Biochemist: The target is a sulfate transporter from Dactylosporangium, possibly just one domain of it: MISVDGELTVMNAAEQHERLLRALGDSPLEVGLAGVTELDTAGLQVLLLLSREAARRGVAVSFAGHSPAVLDVLELVGLSPSLEVDS

The starting binder is a nanobody, numbered sequentially rather than by an antibody scheme: QVQLVESGGGVVQPGRSLRLSCAASGSISNIVLMGWYRQAPGKQRELVASIISYDGSPNYADSVKGRFTISRDNSKNTMYLQMNSLKPEDTAVYYCYADKLPSITSGSFTFEVYWGQGTQVTVSS

Structure prediction before any mutation:
């Protein structure tokens, strides 16, 4: 498991993307997010691009231990089912 | 389930332009990113461009920066790829894709991915 601690934002997105890609090998990768204190949409794109590259290589990636900062962003961009807006 | 339908492919001469469209339908709530991959004969699929649904933030492969523009129309759940200054190297099947965020119920998650059937783009003189 590799962890992301602190910010995952436009300020460090490229660096974190490269770090996570280097950790992506031939075995399944679990990415720990419990230590993420701030996430923006640039940081979210890092997670999505990592998932797509892993799928291209045929390697599984999962994300574990999401923090309040991560949940806030996921709810905002995904319009969580618990906040139902379909009408 | 999400259905993705591409259109706009064709055969063009080098230097010309094409615009690809991808219409999303079905259970399209929680699509967080849409984008384009392409696959040339004998090669692996490669990222071309992507766009975050929430704020429209784009991302491009280096090989297409400055020539291709990704955009979306929120009211129609449709994404576009404007391809200018096309080169023979851009010849490929272009696949629309979408990443959907599932319900978070357990403290871990993966993104769900959906693919279109692809549209052929051929650039030749």
């Amino acid at each position: 498991m590799i962890s992301v601690d602190g910010e995952l934002t436009v300020m460090n997105a490229a660096e974190q993307h490269e770090r996570l890609l280097r950790a992506l090998g031939d075995s399944p990768l679990e990415v720990g997010l419990a230590g993420v204190t701030e996430l923006d949409t640039a940081g979210l794109q890092v997670l999505l691009l990592l998932s797509r590259e892993a799928a291209r290589r045929g390697v599984a990636v999962s994300f574990a231990g999401h923090s309040p900062a991560v949940l806030d962003v996921l709810e905002l961009v995904g319009l969580s089912p618990s906040l139902e807006v379909d009408s | 389930q999400v259905q993705l339908v591409e259109s706009g492919g064709g055969v063009v001469q080098p230097g010309r332009s094409l615009r690809l469209s991808c219409a999303a339908s079905g259970s399209i709530s929680n699509i967080v990113l849409m984008g384009w991959y392409r696959q040339a004969p004998g090669k692996q699929r490669e990222l071309v461009a992507s766009i975050i649904s929430y704020d429209g933030s784009p991302n491009y492969a280096d090989s297409v920066k400055g020539r291709f523009t990704i955009s979306r129309d929120n009211s129609k759940n449709t994404m576009y790829l404007q391809m200018n200054s096309l080169k023979p190297e851009d010849t490929a099947v272009y696949y629309c894709y979408a990443d959907k965020l599932p319900s978070i119920t357990s403290g871990s998650f993966t993104f769900e991915v959906y693919w279109g059937q692809g549209t052929q783009v051929t650039v030749s003189s």

Where does it sit?

Structural biologist: The structures and binding effects I describe are plausible, but computed rather than measured. CDR1 and CDR2 cover a helical surface including target T41, Q45, L48 and V77. CDR3 forms a salt bridge with target R52 and pairs with the strand carrying target F63.

Biochemist: In the first round, would F109I be a gain or a loss for binding?

Structural biologist: A predicted loss. Binder F109 nestles against target L33, F63, H66 and L74. The variant cannot be placed reliably; perhaps this version of CDR3 needs the larger side chain as an anchor.

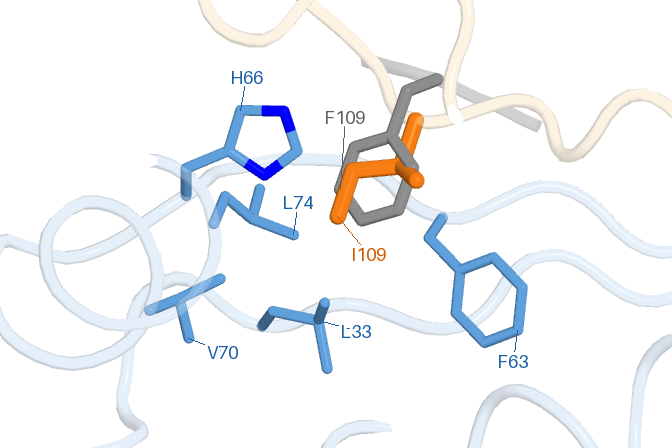
F109I near target L33, F63, H66 and L74, with the old side chain gray, the new orange and the target blue. The close-ups each come from a single predicted structure, whose polar contacts are dashed; the text counts only contacts that most of the models share.

Biochemist: Does G107S weaken binding?

Structural biologist: No, predicted binding looks unaffected. Either residue hydrogen-bonds backbone to backbone with target G65, though the pose shifts and binder D55 loses target T41. The starting design remains the running best.

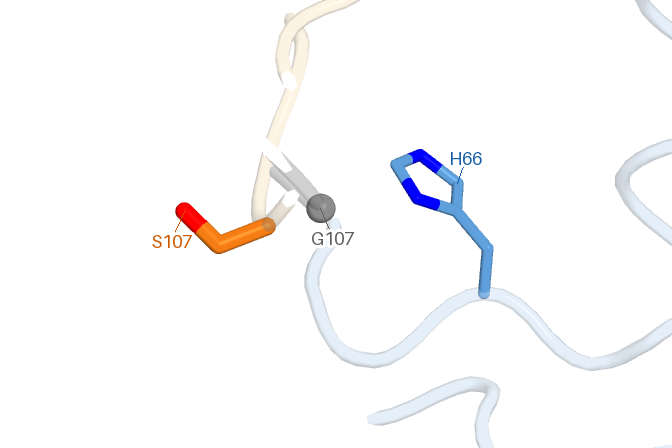
G107S beside target H66.

Biochemist: How does I104Y compare with the running best?

Structural biologist: It is predicted to do better, and is kept. This CDR3 residue still touches target L74 and, probably through tyrosine's longer reach, adds E75. Binder F111 also gains target S51, while binder V32 and D55 lose some packing.

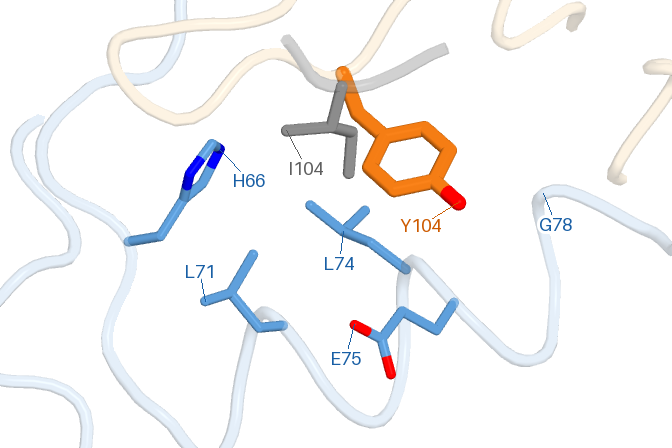
I104Y near target L74 and E75.

Biochemist: Which binds more tightly, the P102I variant or the running best?

Structural biologist: The variant, by prediction, so it carries forward. Proline has no steady contact and isoleucine only grazes target D86. Binder F109 gains target V70, but Y104's packing and G107's bond to target G65 disappear. These contacts don't explain the gain; removing proline may let CDR3 rearrange.

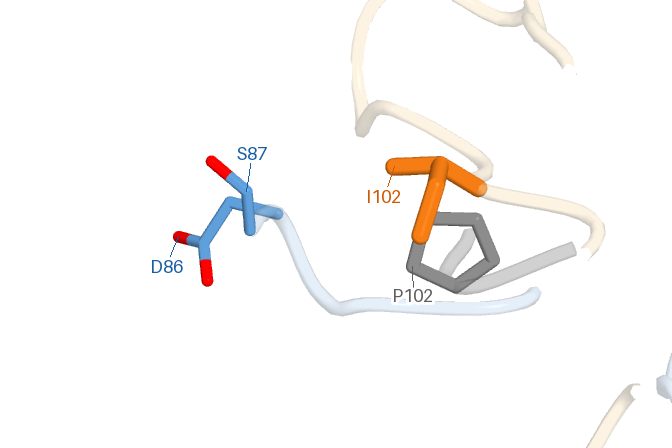
P102I near target D86 and S87.

Biochemist: Could V32R, F109M and T110I together boost binding?

Structural biologist: No, predicted binding falls sharply, with no dependable pose. Binder V32 normally meets target L44, L48 and V77, while F109 and T110 lie along the target strand. A charge in that hydrophobic patch may be costly, but no mutation is isolated.

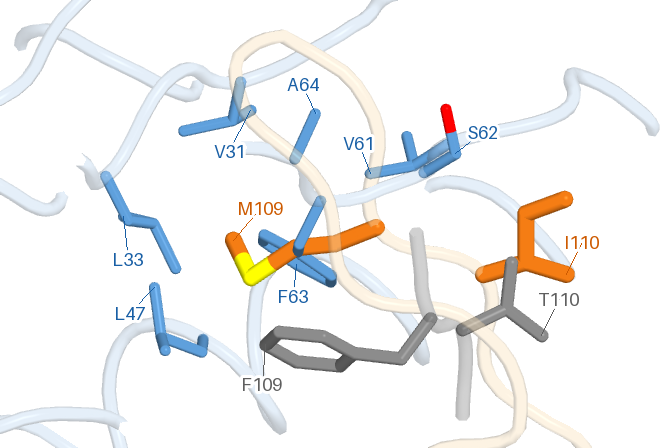
F109M and T110I laid onto the earlier pose, near target L33, S62 and F63.

Biochemist: Is Y54K a gain or a loss?

Structural biologist: A computed loss. In CDR2, Y54 rests on target L76 and V77. Lysine retains both and adds G78 as the pose shifts, but a ring probably suits those nonpolar neighbours better than a flexible, charged chain.

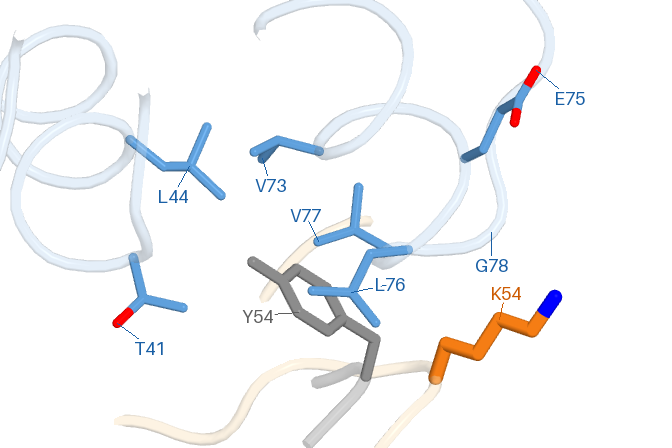
Y54K near target L76, V77 and G78.

Biochemist: Does G107S weaken the current running best?

Structural biologist: No, it strengthens predicted binding and is kept. The residue's backbone bond moves from target H66 to G65, binder S106 bonds to H66, and binder D99 packs against target R52. This previously neutral mutation may help now because there is a lost G65 bond to restore.

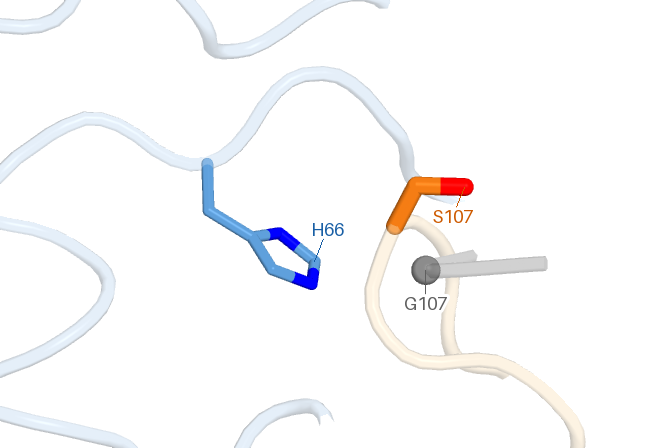
G107S next to target H66.

Biochemist: How do I52F, L101A and F109I fare together?

Structural biologist: They are expected to outperform the running best, and all carry forward. Binder F52 adds target Q45 to its T41 contact. A101 retains target L79 but releases L74 and V77. I109 keeps the backbone bond to target F63 and packing with F63, H66 and L74, giving up L33 and V70. No single mutation earns the credit, but F109I, harmful earlier, is accommodated here.

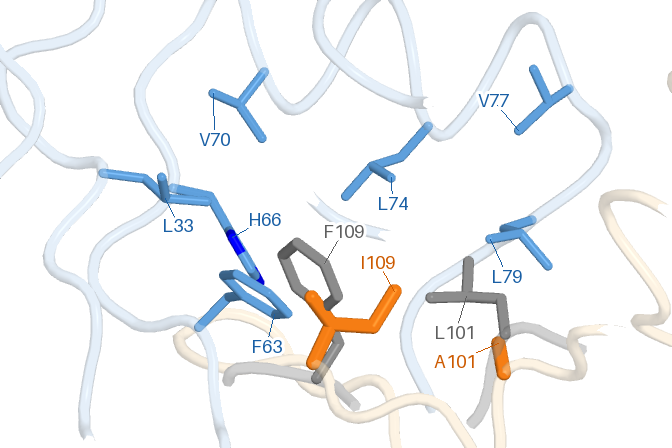
F109I and L101A near target F63, H66, L74 and L79.

Biochemist: Which binds more tightly, the F52T variant or the running best?

Structural biologist: The running best, by a wide predicted margin. Threonine loses the ring's contacts with target T41 and Q45, and binder V32 trades target V77 for L48. It is probably too short to span the gap.

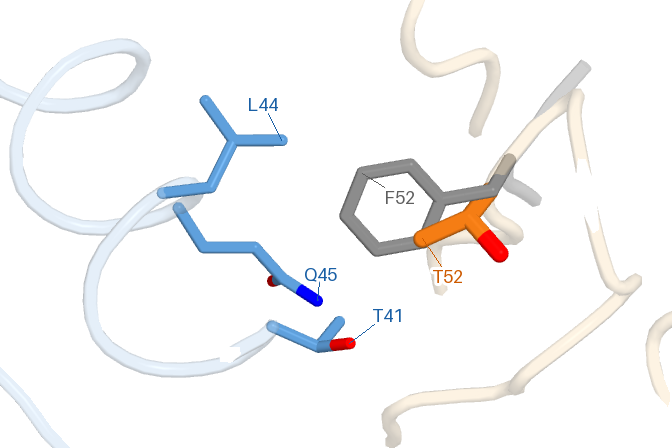
F52T near target T41, L44 and Q45.

Biochemist: Could D99H boost affinity?

Structural biologist: No, modelled affinity drops steeply. Binder D99 touches target L48 and forms the salt bridge with R52. Histidine lacks the negative charge, which may be why no convincing pose emerges.

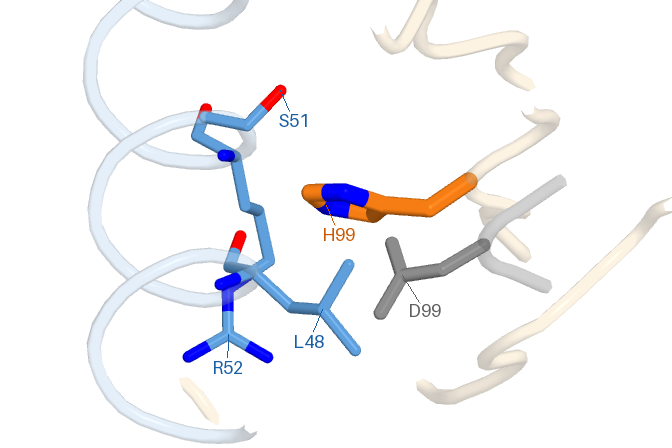
D99H near target L48, S51 and R52.

Biochemist: Would I31V be a gain or a loss?

Structural biologist: Neither, by prediction. This CDR1 position has no lasting target contact with either side chain, so trimming a carbon plausibly matters little. I31 stays.

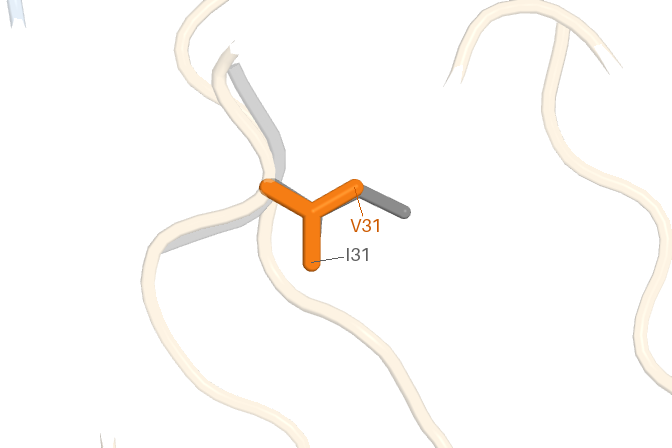
I31V, with no target residue close enough to draw.

Biochemist: Do D99S, Y104K and S108R together weaken binding?

Structural biologist: Yes, severely in the prediction, leaving the pose uncertain. By now binder Y104 lies against target H66, L74, L79, S80 and P81, with a backbone bond to S82, and binder S108 bonds to H66. Losing D99's charge is a suspect, given D99H, but losing the ring or adding positive charges could contribute.

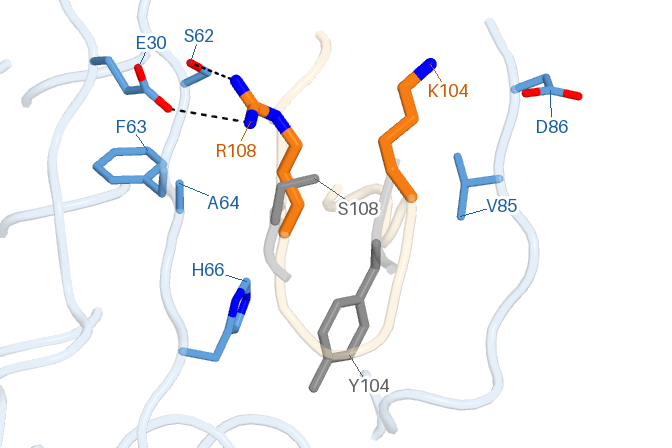
Y104K and S108R near target E30, A64, H66 and D86.

Biochemist: How does S107L measure up?

Structural biologist: It is predicted to match the running best and isn't adopted. The bond to target G65 survives, as suits a backbone interaction, and binder S108 picks up target A64.

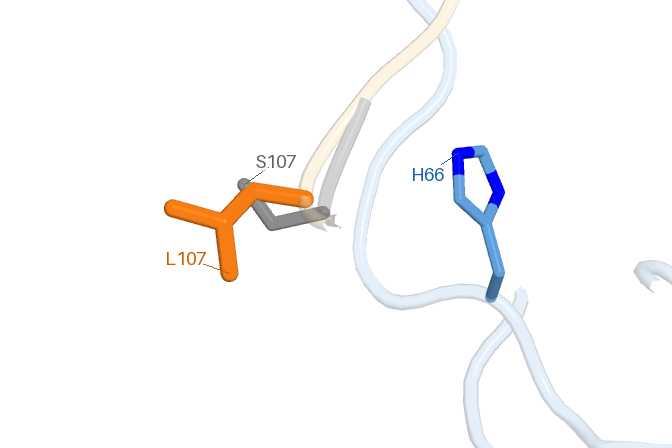
S107L beside target H66.

Biochemist: Which binds better, the running best or a variant with L33G, Y104T and V113L?

Structural biologist: The running best is predicted to be far stronger, and the variant has no trustworthy pose. Binder L33 ordinarily contacts target Q45 and L48, and V113 contacts target R52. Shrinking both L33 and Y104 probably strips away packing, though the three effects can't be separated.

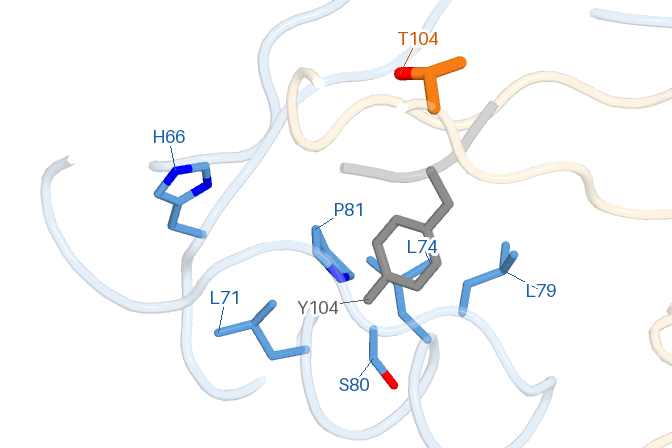
Y104T near target H66, L74, L79 and P81.

Biochemist: Could S108T boost binding?

Structural biologist: No, computed binding stays level, so serine remains. Threonine preserves the backbone bond to target H66 and adds contact with A64, perhaps through its extra methyl, without evident benefit.

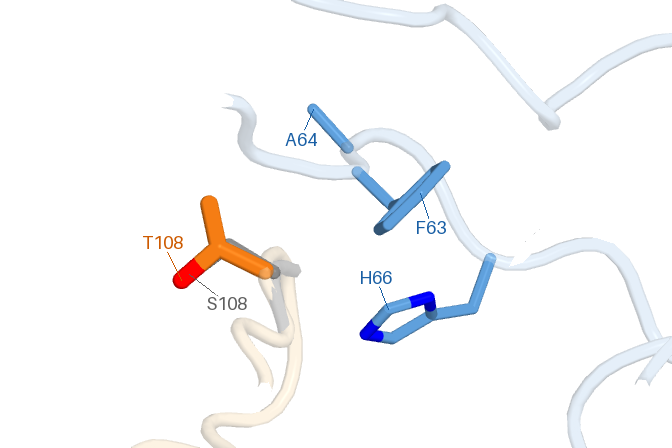
S108T near target F63, A64 and H66.

Biochemist: Is D55I a gain or a loss?

Structural biologist: Neither is predicted, and D55 stays. The aspartate has no steady contact, whereas isoleucine reaches target L76. Binder F52 gains target V77, but Y54 exchanges target T41 and L76 for G78, so the changes may cancel.

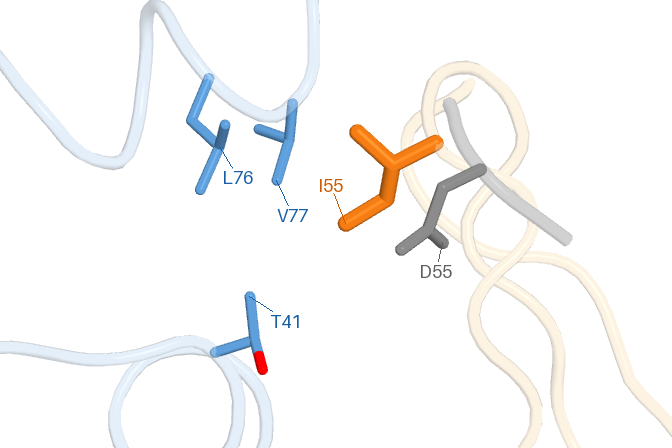
D55I near target T41, L76 and V77.

Biochemist: Does F111Y weaken binding?

Structural biologist: Yes, the predicted loss is large, with no reliable placement. Binder F111 tucks against target L48 and F63. Tyrosine adds only a hydroxyl, suggesting a spot too tight or too nonpolar to bury one.

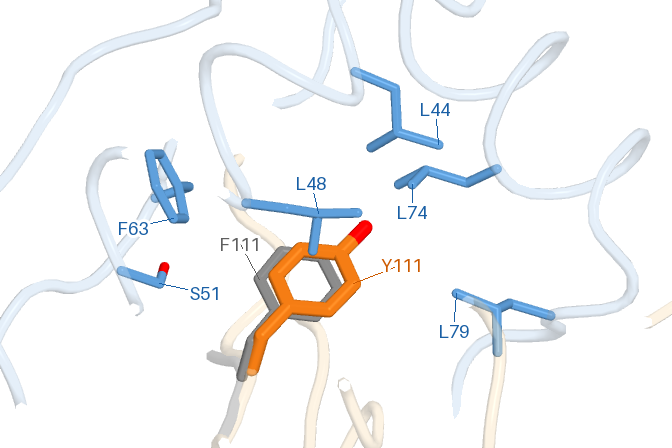
F111Y laid onto the earlier pose, near target L44, L48, F63 and L79.

Biochemist: How does N59R compare with the running best?

Structural biologist: They look equivalent in the prediction, so it isn't kept. Binder N59 only brushes target Q45. Arginine hydrogen-bonds to target T41 and touches A42, but framework Y37 loses packing against target R52, possibly offsetting that.

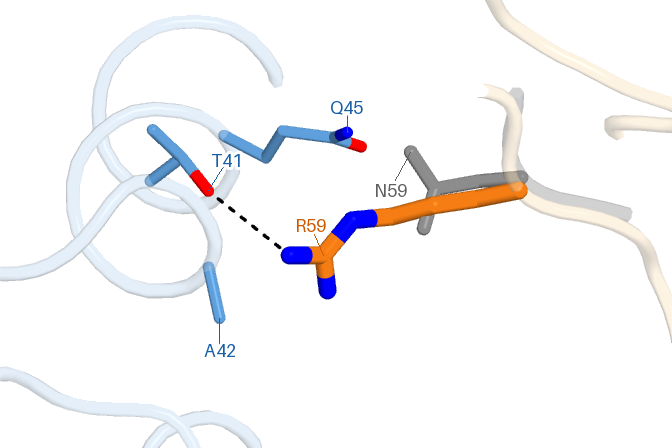
N59R near target T41, A42 and Q45.

Biochemist: Which design is best overall?

Structural biologist: The one carrying I52F, L101A, P102I, I104Y, G107S and F109I, with a confidently modelled interface and far better predicted binding than the start: QVQLVESGGGVVQPGRSLRLSCAASGSISNIVLMGWYRQAPGKQRELVASIFSYDGSPNYADSVKGRFTISRDNSKNTMYLQMNSLKPEDTAVYYCYADKAISYTSSSITFEVYWGQGTQVTVSS

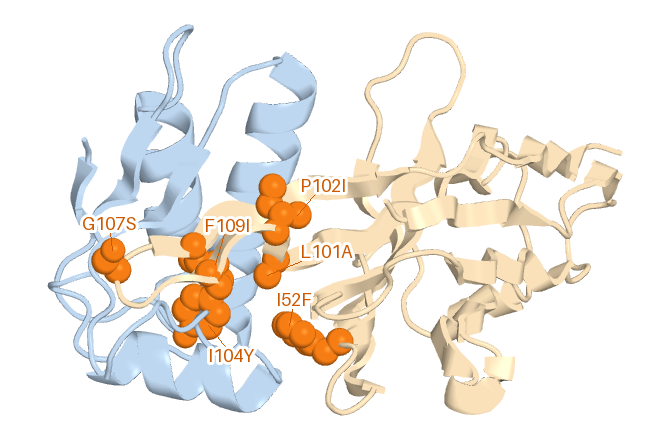
The final complex, target pale blue and binder pale orange, with side chains that differ from the start as orange spheres.

Biochemist: So what does this target want from a binder?

Structural biologist: The predictions favor aspartate at binder position 99 facing target R52, which binder Y37, Y97 and V113 also contact. They favor aromatic packing: binder F111 against target L48 and F63, F52 against target T41 and Q45, Y54 against target L76 and V77, and Y104 against target L74 and the following loop.

They also favor CDR3 backbone bonds to target F63, G65 and H66, with serine or leucine at binder 107 and a hydrophobic residue at 109 whose best size may depend on the surrounding sequence. On the binder, they argue against removing the charge at 99, adding a hydroxyl at 111, or placing threonine at 52 or lysine at 54. Extra contacts from positions 55, 59 and 108 bring no predicted gain.